# A nanobody against the strand face of NapD

One valine on a strand of NapD lies where the nanobody's CDR2 and CDR3 loops meet, with side chains from both resting on it. The target is the chaperone NapD from Azospirillum agricola, and the binder is a 126-residue VHH.

Target: MTATPETHISSLVIQHSPDRTEAVRAAASSIAGLDWCASENGKAVVTLVTASAGAVIDHIATLNAVPGVHTTTMVFHHYEPAD

Starting nanobody: QVQLVESGGGLVQAGGSLRLSCAVSGRSISGLDIGWFRQAPGKEREFVAGIIWSVDFSYVADSAKGRFTISRDNAKNSVYLQMDSLKPEDTALYYCAASGSPDFYRLFKYGPDLYWGQGTQVTVSS

This is the structural model for those sequences.
């Protein structure tokens, strides 16, 4: 017995120390549903597909805790019924 | 209604340069994520370069890094792809594409919700 399943698609920007790029990428890539789209000079753009808005918030907190990360900003969020 | 018109393609010898233009009408490029894609015969379409407006971020794919530069000119409502040190493997139909929302997921994953131009052919002879 469940509510209609949802798919949440979020776009995030991670600002981090440029010399921490590989470590930040490794930590980010361990998050289920996260795709590392691009990275340049201490900024990384990632997308995140989750089953809930709460999962997005939890993953942002995880990213903010990674050493070298200064901010994680959600720049887009959309949800729709899951298939 | 957003319309994209590419120009600047042509035939060039290896080592040469071309500058592609993407003229945008119907909406200011401020607030649009815009990218360049290319498709060579027999290959899948691939991302070449993009600008993510909301965070002032530009990115060039590894295959073109160091050779291609993406830029914008807000006064002309246009985005450019400067292509230097061209190689025969750069031969392709080049498209610009824009997302009408601040959703760079679609720009990097390209899909039905992007606005596309008709493309401009770049041919690099050896």
């Amino acid at each position: 017995m469940t509510a209609t399943p949802e798919t949440h698609i979020s776009s995030l920007v991670i600002q981090h120390s440029p010399d921490r790029t590989e470590a930040v990428r490794a930590a980010a890539s361990s998050i289920a549903g996260l795709d590392w789209c691009a990275s340049e000079n201490g900024k990384a753009v990632v997308t995140l597909v989750t089953a809930s808005a709460g999962a997005v918030i939890d993953h942002i907190a995880t990213l903010n805790a990674v050493p070298g990360v200064h901010t994680t900003t959600m720049v887009f969020h959309h949800y729709e019924p899951a298939d | 209604q957003v319309q994209l018109v590419e120009s600047g393609g042509g035939l060039v010898q290896a080592g040469g340069s071309l500058r592609l233009s993407c003229a945008v009408s119907g909406r200011s490029i401020s607030g649009l994520d815009i990218g360049w894609f290319r498709q060579a015969p027999g290959k899948e379409r691939e991302f070449v370069a993009g600008i993510i407006w909301s965070v002032d971020f530009s990115y060039v794919a590894d295959s073109a890094k160091g050779r291609f530069t993406i830029s914008r000119d807000n006064a002309k409502n246009s985005v450019y792809l400067q292509m230097d040190s061209l190689k025969p493997e750069d031969t392709a139909l080049y498209y610009c594409a824009a997302s009408g929302s601040p959703d760079f997921y679609r720009l990097f994953k390209y899909g039905p919700d992007l606005y596309w131009g008709q493309g401009t052919q770049v041919t690099v002879s050896s």

All structures, and whether each change helps or hurts binding, come from computation rather than measurement. Numbering is sequential along each chain and follows no antibody scheme.

The central valine is target V45, touched by binder I52, F57, F104 and F108. CDR2 also covers target V13 and the A38–K43 stretch, while CDR3 reaches target I9, S11, D35, C37, T47, V75 and F76. Every substitution is in the binder, and each mutant is compared with the incumbent, the best design so far.

## The A38–E40 edge and the V45 patch

Y59G is expected to help, and becomes the incumbent. The tyrosine lay against target A38, whereas glycine only grazes E40. Binder F47 now takes over A38, V55 reaches target V75, and D56 gains a backbone hydrogen bond with target K43. Removing the ring may let the surrounding surface settle closer.

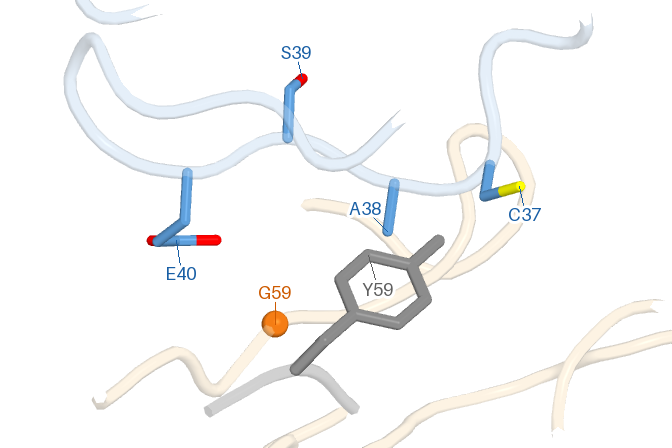
Y59G beside target C37, A38, S39 and E40, with the old side chain gray, the new one orange and target residues blue. In every panel, a dashed line is a polar contact in that particular model; a bond that most other predictions lack is treated as absent in the text.

F57Y, Y105W and K109H together give a far poorer predicted binder, with no reliable pose. In the incumbent, F57 spans target A38–E40, K43 and V45, Y105 rests on I9 and T47, and K109 forms a salt bridge with D35. Larger rings could crowd the site and a mostly neutral histidine could forfeit the charge pair, but the effects cannot be separated.

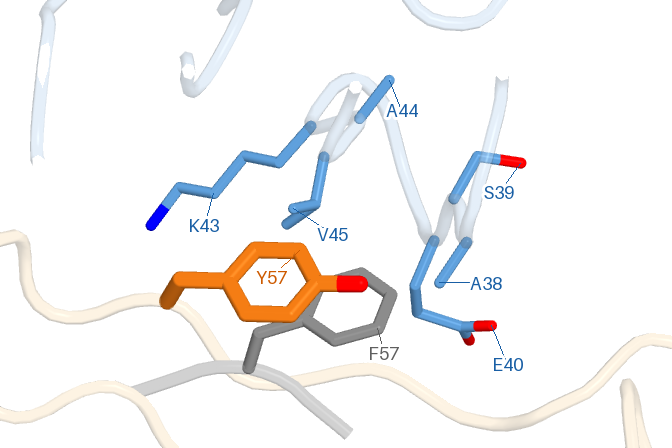
F57Y with target A38, S39, E40, K43 and V45.

F108I is expected to hurt. Phenylalanine covers target C37 and V45, while the shorter isoleucine holds no lasting contact. Binder F104 also loses target S11 and V75, and D103 its hydrogen bond to S11, suggesting that the ring helps seat the rest of CDR3.

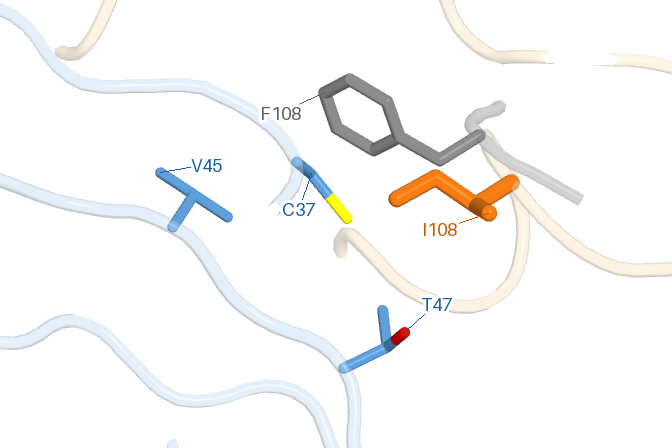
F108I near target C37, V45 and T47.

## Around V13, S11 and D35

The mutant carrying G31S, V55I and P102A is a poorer predicted binder. Position 31 stays clear of the target, I55 keeps target V13 and K43 but loses V75, and A102 only brushes the target F76 that proline leaned on. Backbone hydrogen bonds from binder D56 to K43 and Y105 to S11 also disappear. No single substitution can be blamed.

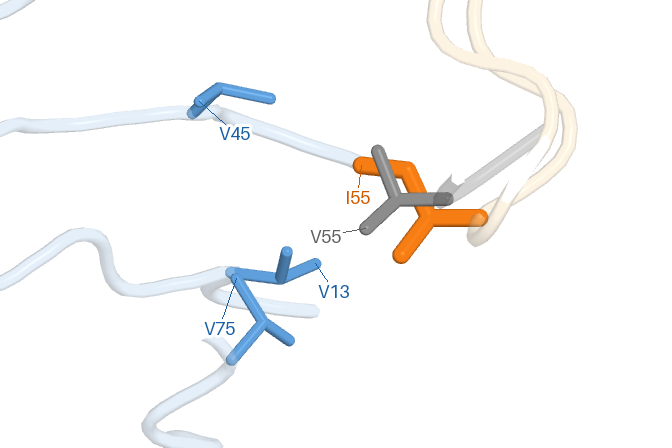
V55I among target V13, V45 and V75.

V55L alone is expected to hurt. Leucine retains target V13 and the backbone bond with K43, but V75 is lost, as is binder D56's bond with K43. Both side chains are hydrophobic, so leucine's length or more distant branch is probably the mismatch.

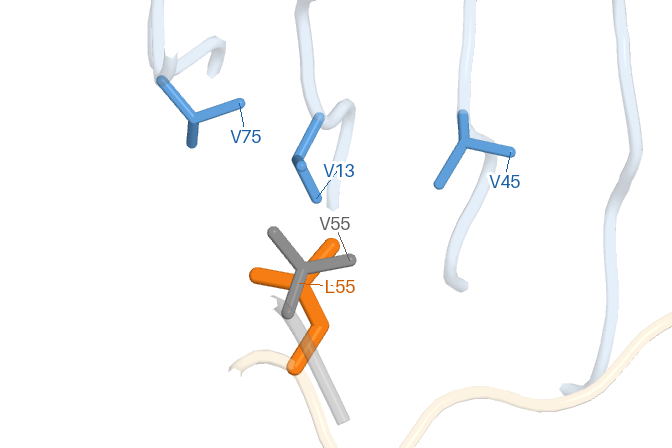
V55L among target V13, V45 and V75.

Combining D56V, S58N and D103N yields a poorer predicted binder. Position 56 keeps its backbone bond with target K43, and 58 still skims E40. N103 stays on target F76 but lacks aspartate's hydrogen bond to S11. Binder P102 gains S11 and V75, and S101 gains F76, while Y105 loses S11 and F47 loses target A38. This reshuffling points to no single cause.

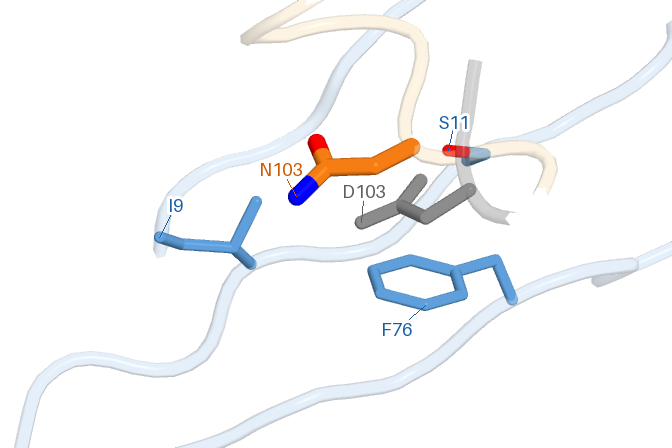
D103N beside target I9, S11 and F76.

K109R is expected to make little difference, and the incumbent keeps lysine. Arginine lies against target D35 and forms the same salt bridge, so either positive side chain seems to serve.

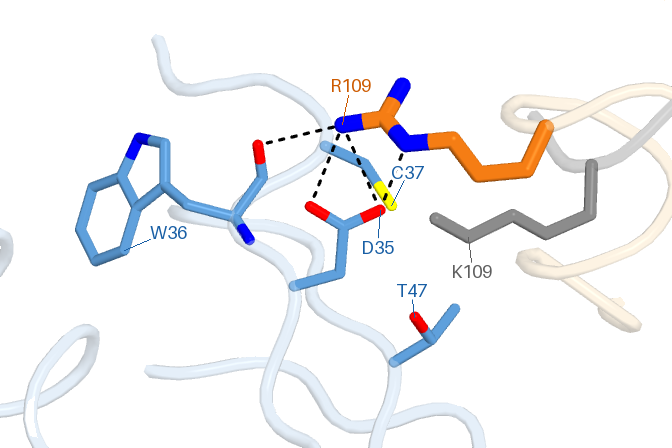
K109R with target D35, W36, C37 and T47.

## The aromatic core

With D56F, F57E and F104Y, the mutant is a far poorer predicted binder and cannot be placed with confidence. D56 had a backbone bond with target K43, F57 covered the stretch from A38 to V45, and F104 sat on S11, V45 and V75. An acid near target E40 or a hydroxyl among the valines could each be costly, though neither is tested alone.

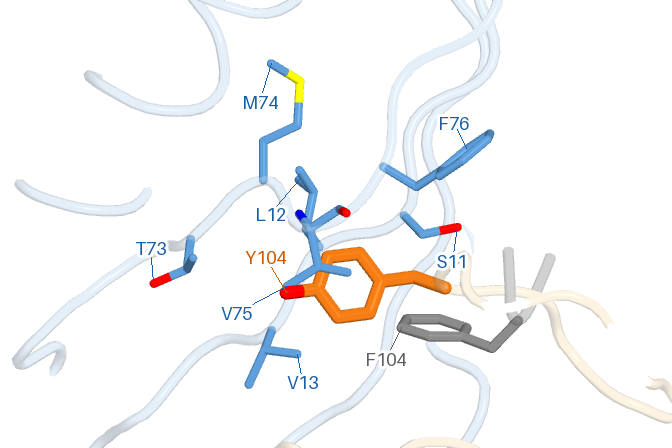
F104Y, laid onto the earlier design's pose, near target S11, V13, V75 and F76.

F108Y is expected to hurt. Tyrosine keeps target C37 but gives up V45, and the contacts of binder D103 and F104 with S11, and of F104 with V75, vanish as they did with isoleucine. The position appears to need phenylalanine's particular shape, since both a shorter side chain and an added hydroxyl disturb its neighbours.

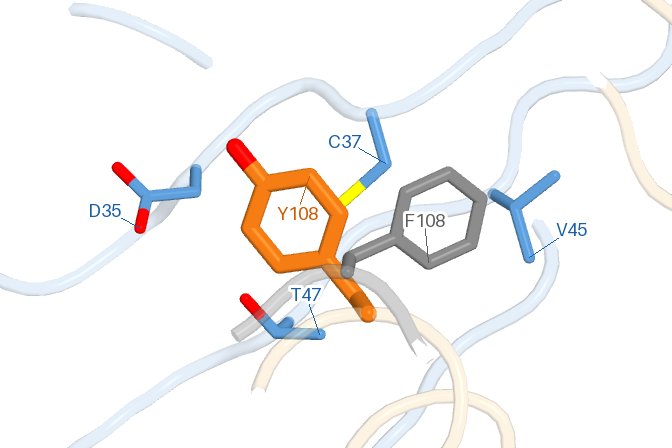
F108Y near target D35, C37, V45 and T47.

## CDR3 along V75 and F76

S101P, P102L and Y110S make a better predicted binder, and all three carry forward. P101 lightly touches target F76, which serine did not, and position 110 remains off the target. L102 keeps proline's F76 contact and adds V75 and a backbone hydrogen bond with target S11; unlike proline, leucine has a backbone NH to offer.

Binder F104 gains target V13 and its own backbone bond with S11, and Y105 reaches V49. In exchange, D103 and Y105 lose their S11 bonds and V55 loses V75. The loop seems to reseat along the strand, and the credit belongs to the set.

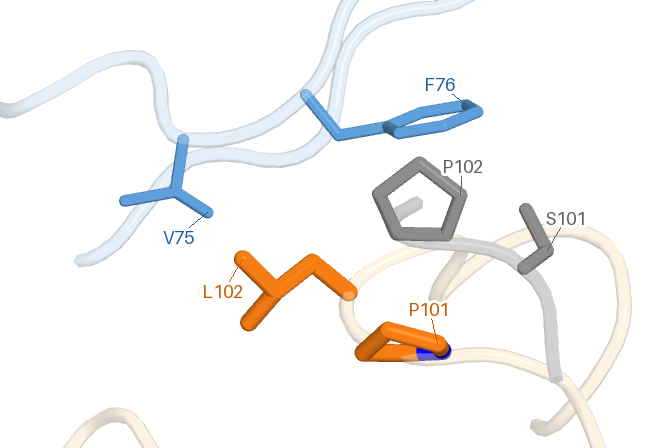
P102L and S101P beside target V75 and F76, with the old binder laid onto the new pose.

P112K is expected to help and joins the incumbent. Neither residue has a steady hold on the target, and the only contact change is that binder I52 leaves target V45. The contacts do not explain the gain.

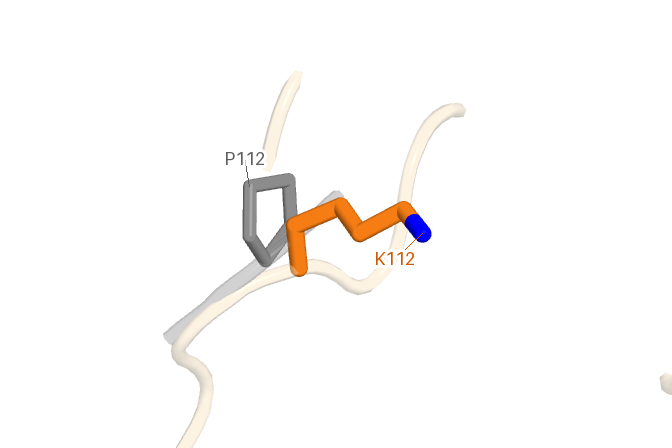
P112K, with no target residue close enough to be drawn.

## The V13 patch and the adjoining CDR3

V55P gives a poorer predicted binder. Valine rests on target V13 and makes a backbone hydrogen bond with K43, whereas proline only skims both. Its missing NH and constrained backbone plausibly account for the lost bond.

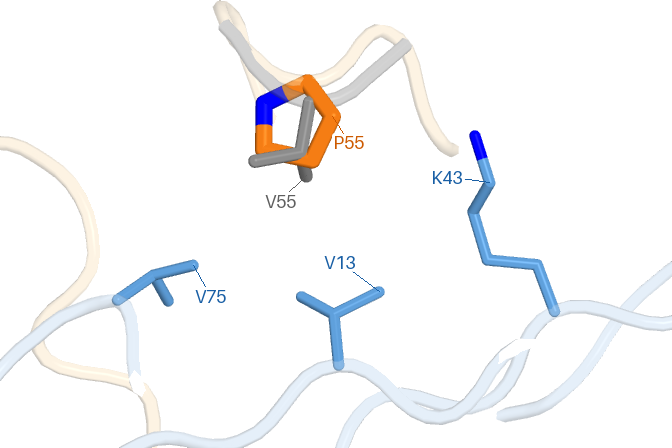
V55P near target V13, K43 and V75.

The set G31D, V55I and G100R is expected to help, and becomes the incumbent. D31 is no more in contact than glycine was, and I55 reproduces valine's contacts with target V13 and K43. R100 newly lies against target F76, as binder L102 leaves it. Arginine suits an aromatic face, but its share of the gain is unknown. V55I has now appeared in both a losing and a winning set, so its own effect is unresolved.

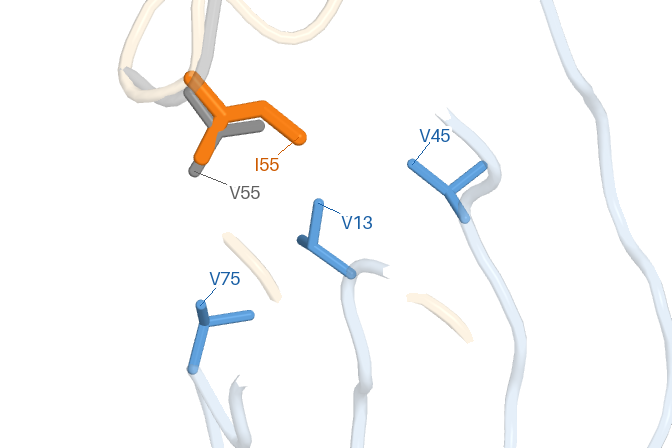
V55I among target V13, V45 and V75.

S58V, F104Y and F108L are expected to hurt badly, leaving no trustworthy pose. S58 only grazed target E40, but F104 covered S11, V13, V45 and V75, and F108 covered C37 and V45. Altering both rings over V45 is the likelier cause, although this mutant cannot establish it.

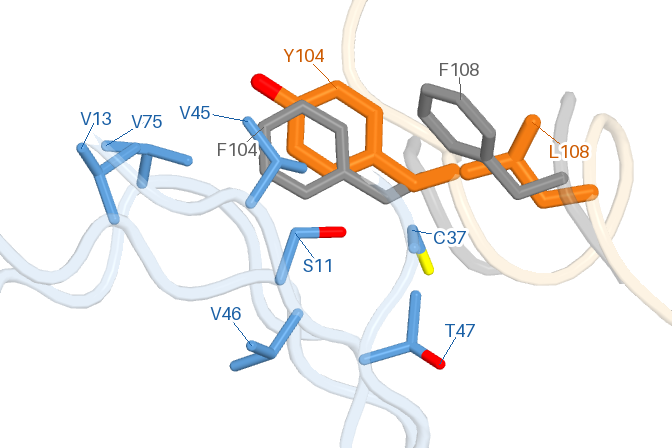
F104Y and F108L with target S11, V13, C37, V45 and V75.

A far poorer predicted binder results from I55Y, P101S and D103I, again without a dependable pose. I55 sat on target V13 and bonded with K43, while P101 skimmed F76 and D103 lay against it. Tyrosine may be too bulky beside V13, or the other two substitutions may unsettle CDR3.

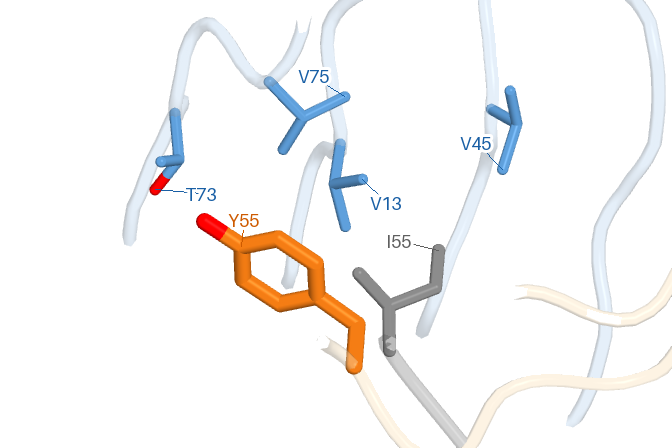
I55Y near target V13, V45, T73 and V75.

L102V is expected to hurt, so leucine stays. Valine keeps the backbone bond with target S11 and the V75 contact, and even adds F76. The contacts therefore offer no explanation, and touching more residues need not mean a better fit.

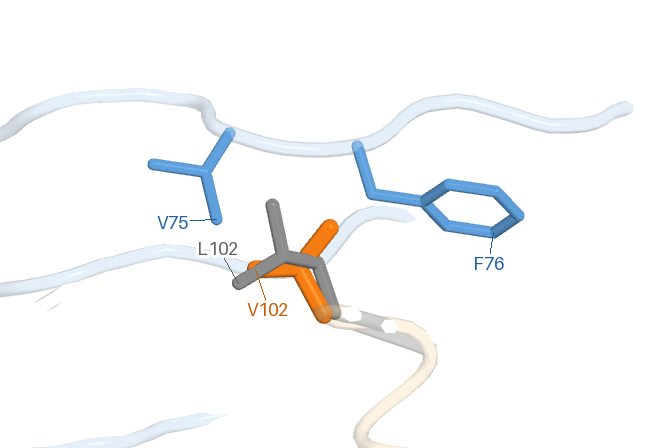
L102V beside target V75 and F76.

## The whole interface

The best design carries G31D, V55I, Y59G, G100R, S101P, P102L, Y110S and P112K. It is a far better predicted binder than the start, with a confidently modelled interface. Its unedited framework also takes part: binder D62 forms a salt bridge with target R25 on a helix, and K65 pairs with target E40 and hydrogen-bonds to the S39 backbone.

Final nanobody: QVQLVESGGGLVQAGGSLRLSCAVSGRSISDLDIGWFRQAPGKEREFVAGIIWSIDFSGVADSAKGRFTISRDNAKNSVYLQMDSLKPEDTALYYCAASRPLDFYRLFKSGKDLYWGQGTQVTVSS

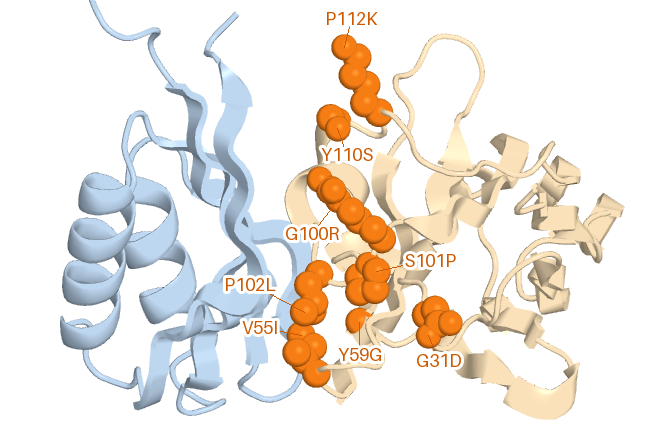
The final complex, with the target pale blue, the binder pale orange and side chains that differ from the start as orange spheres.

The predictions favor phenylalanines at binder 57, 104 and 108 around target V45, with Y105 over I9, T47 and V49. The evidence is firmest for F108, as the others are changed only in combinations. They also favor valine or isoleucine at 55 against target V13, glycine over tyrosine at 59, and leucine over valine at 102, with backbone bonds from 102 and 104 to target S11. At the rim, lysine or arginine at 109 suits target D35, R100 and D103 meet F76, and lysine beats proline at 112 for reasons unknown.

The substitutions to avoid, on these predictions, are isoleucine or tyrosine at 108, leucine or proline at 55, and combinations that alter the rings at 57 or 104.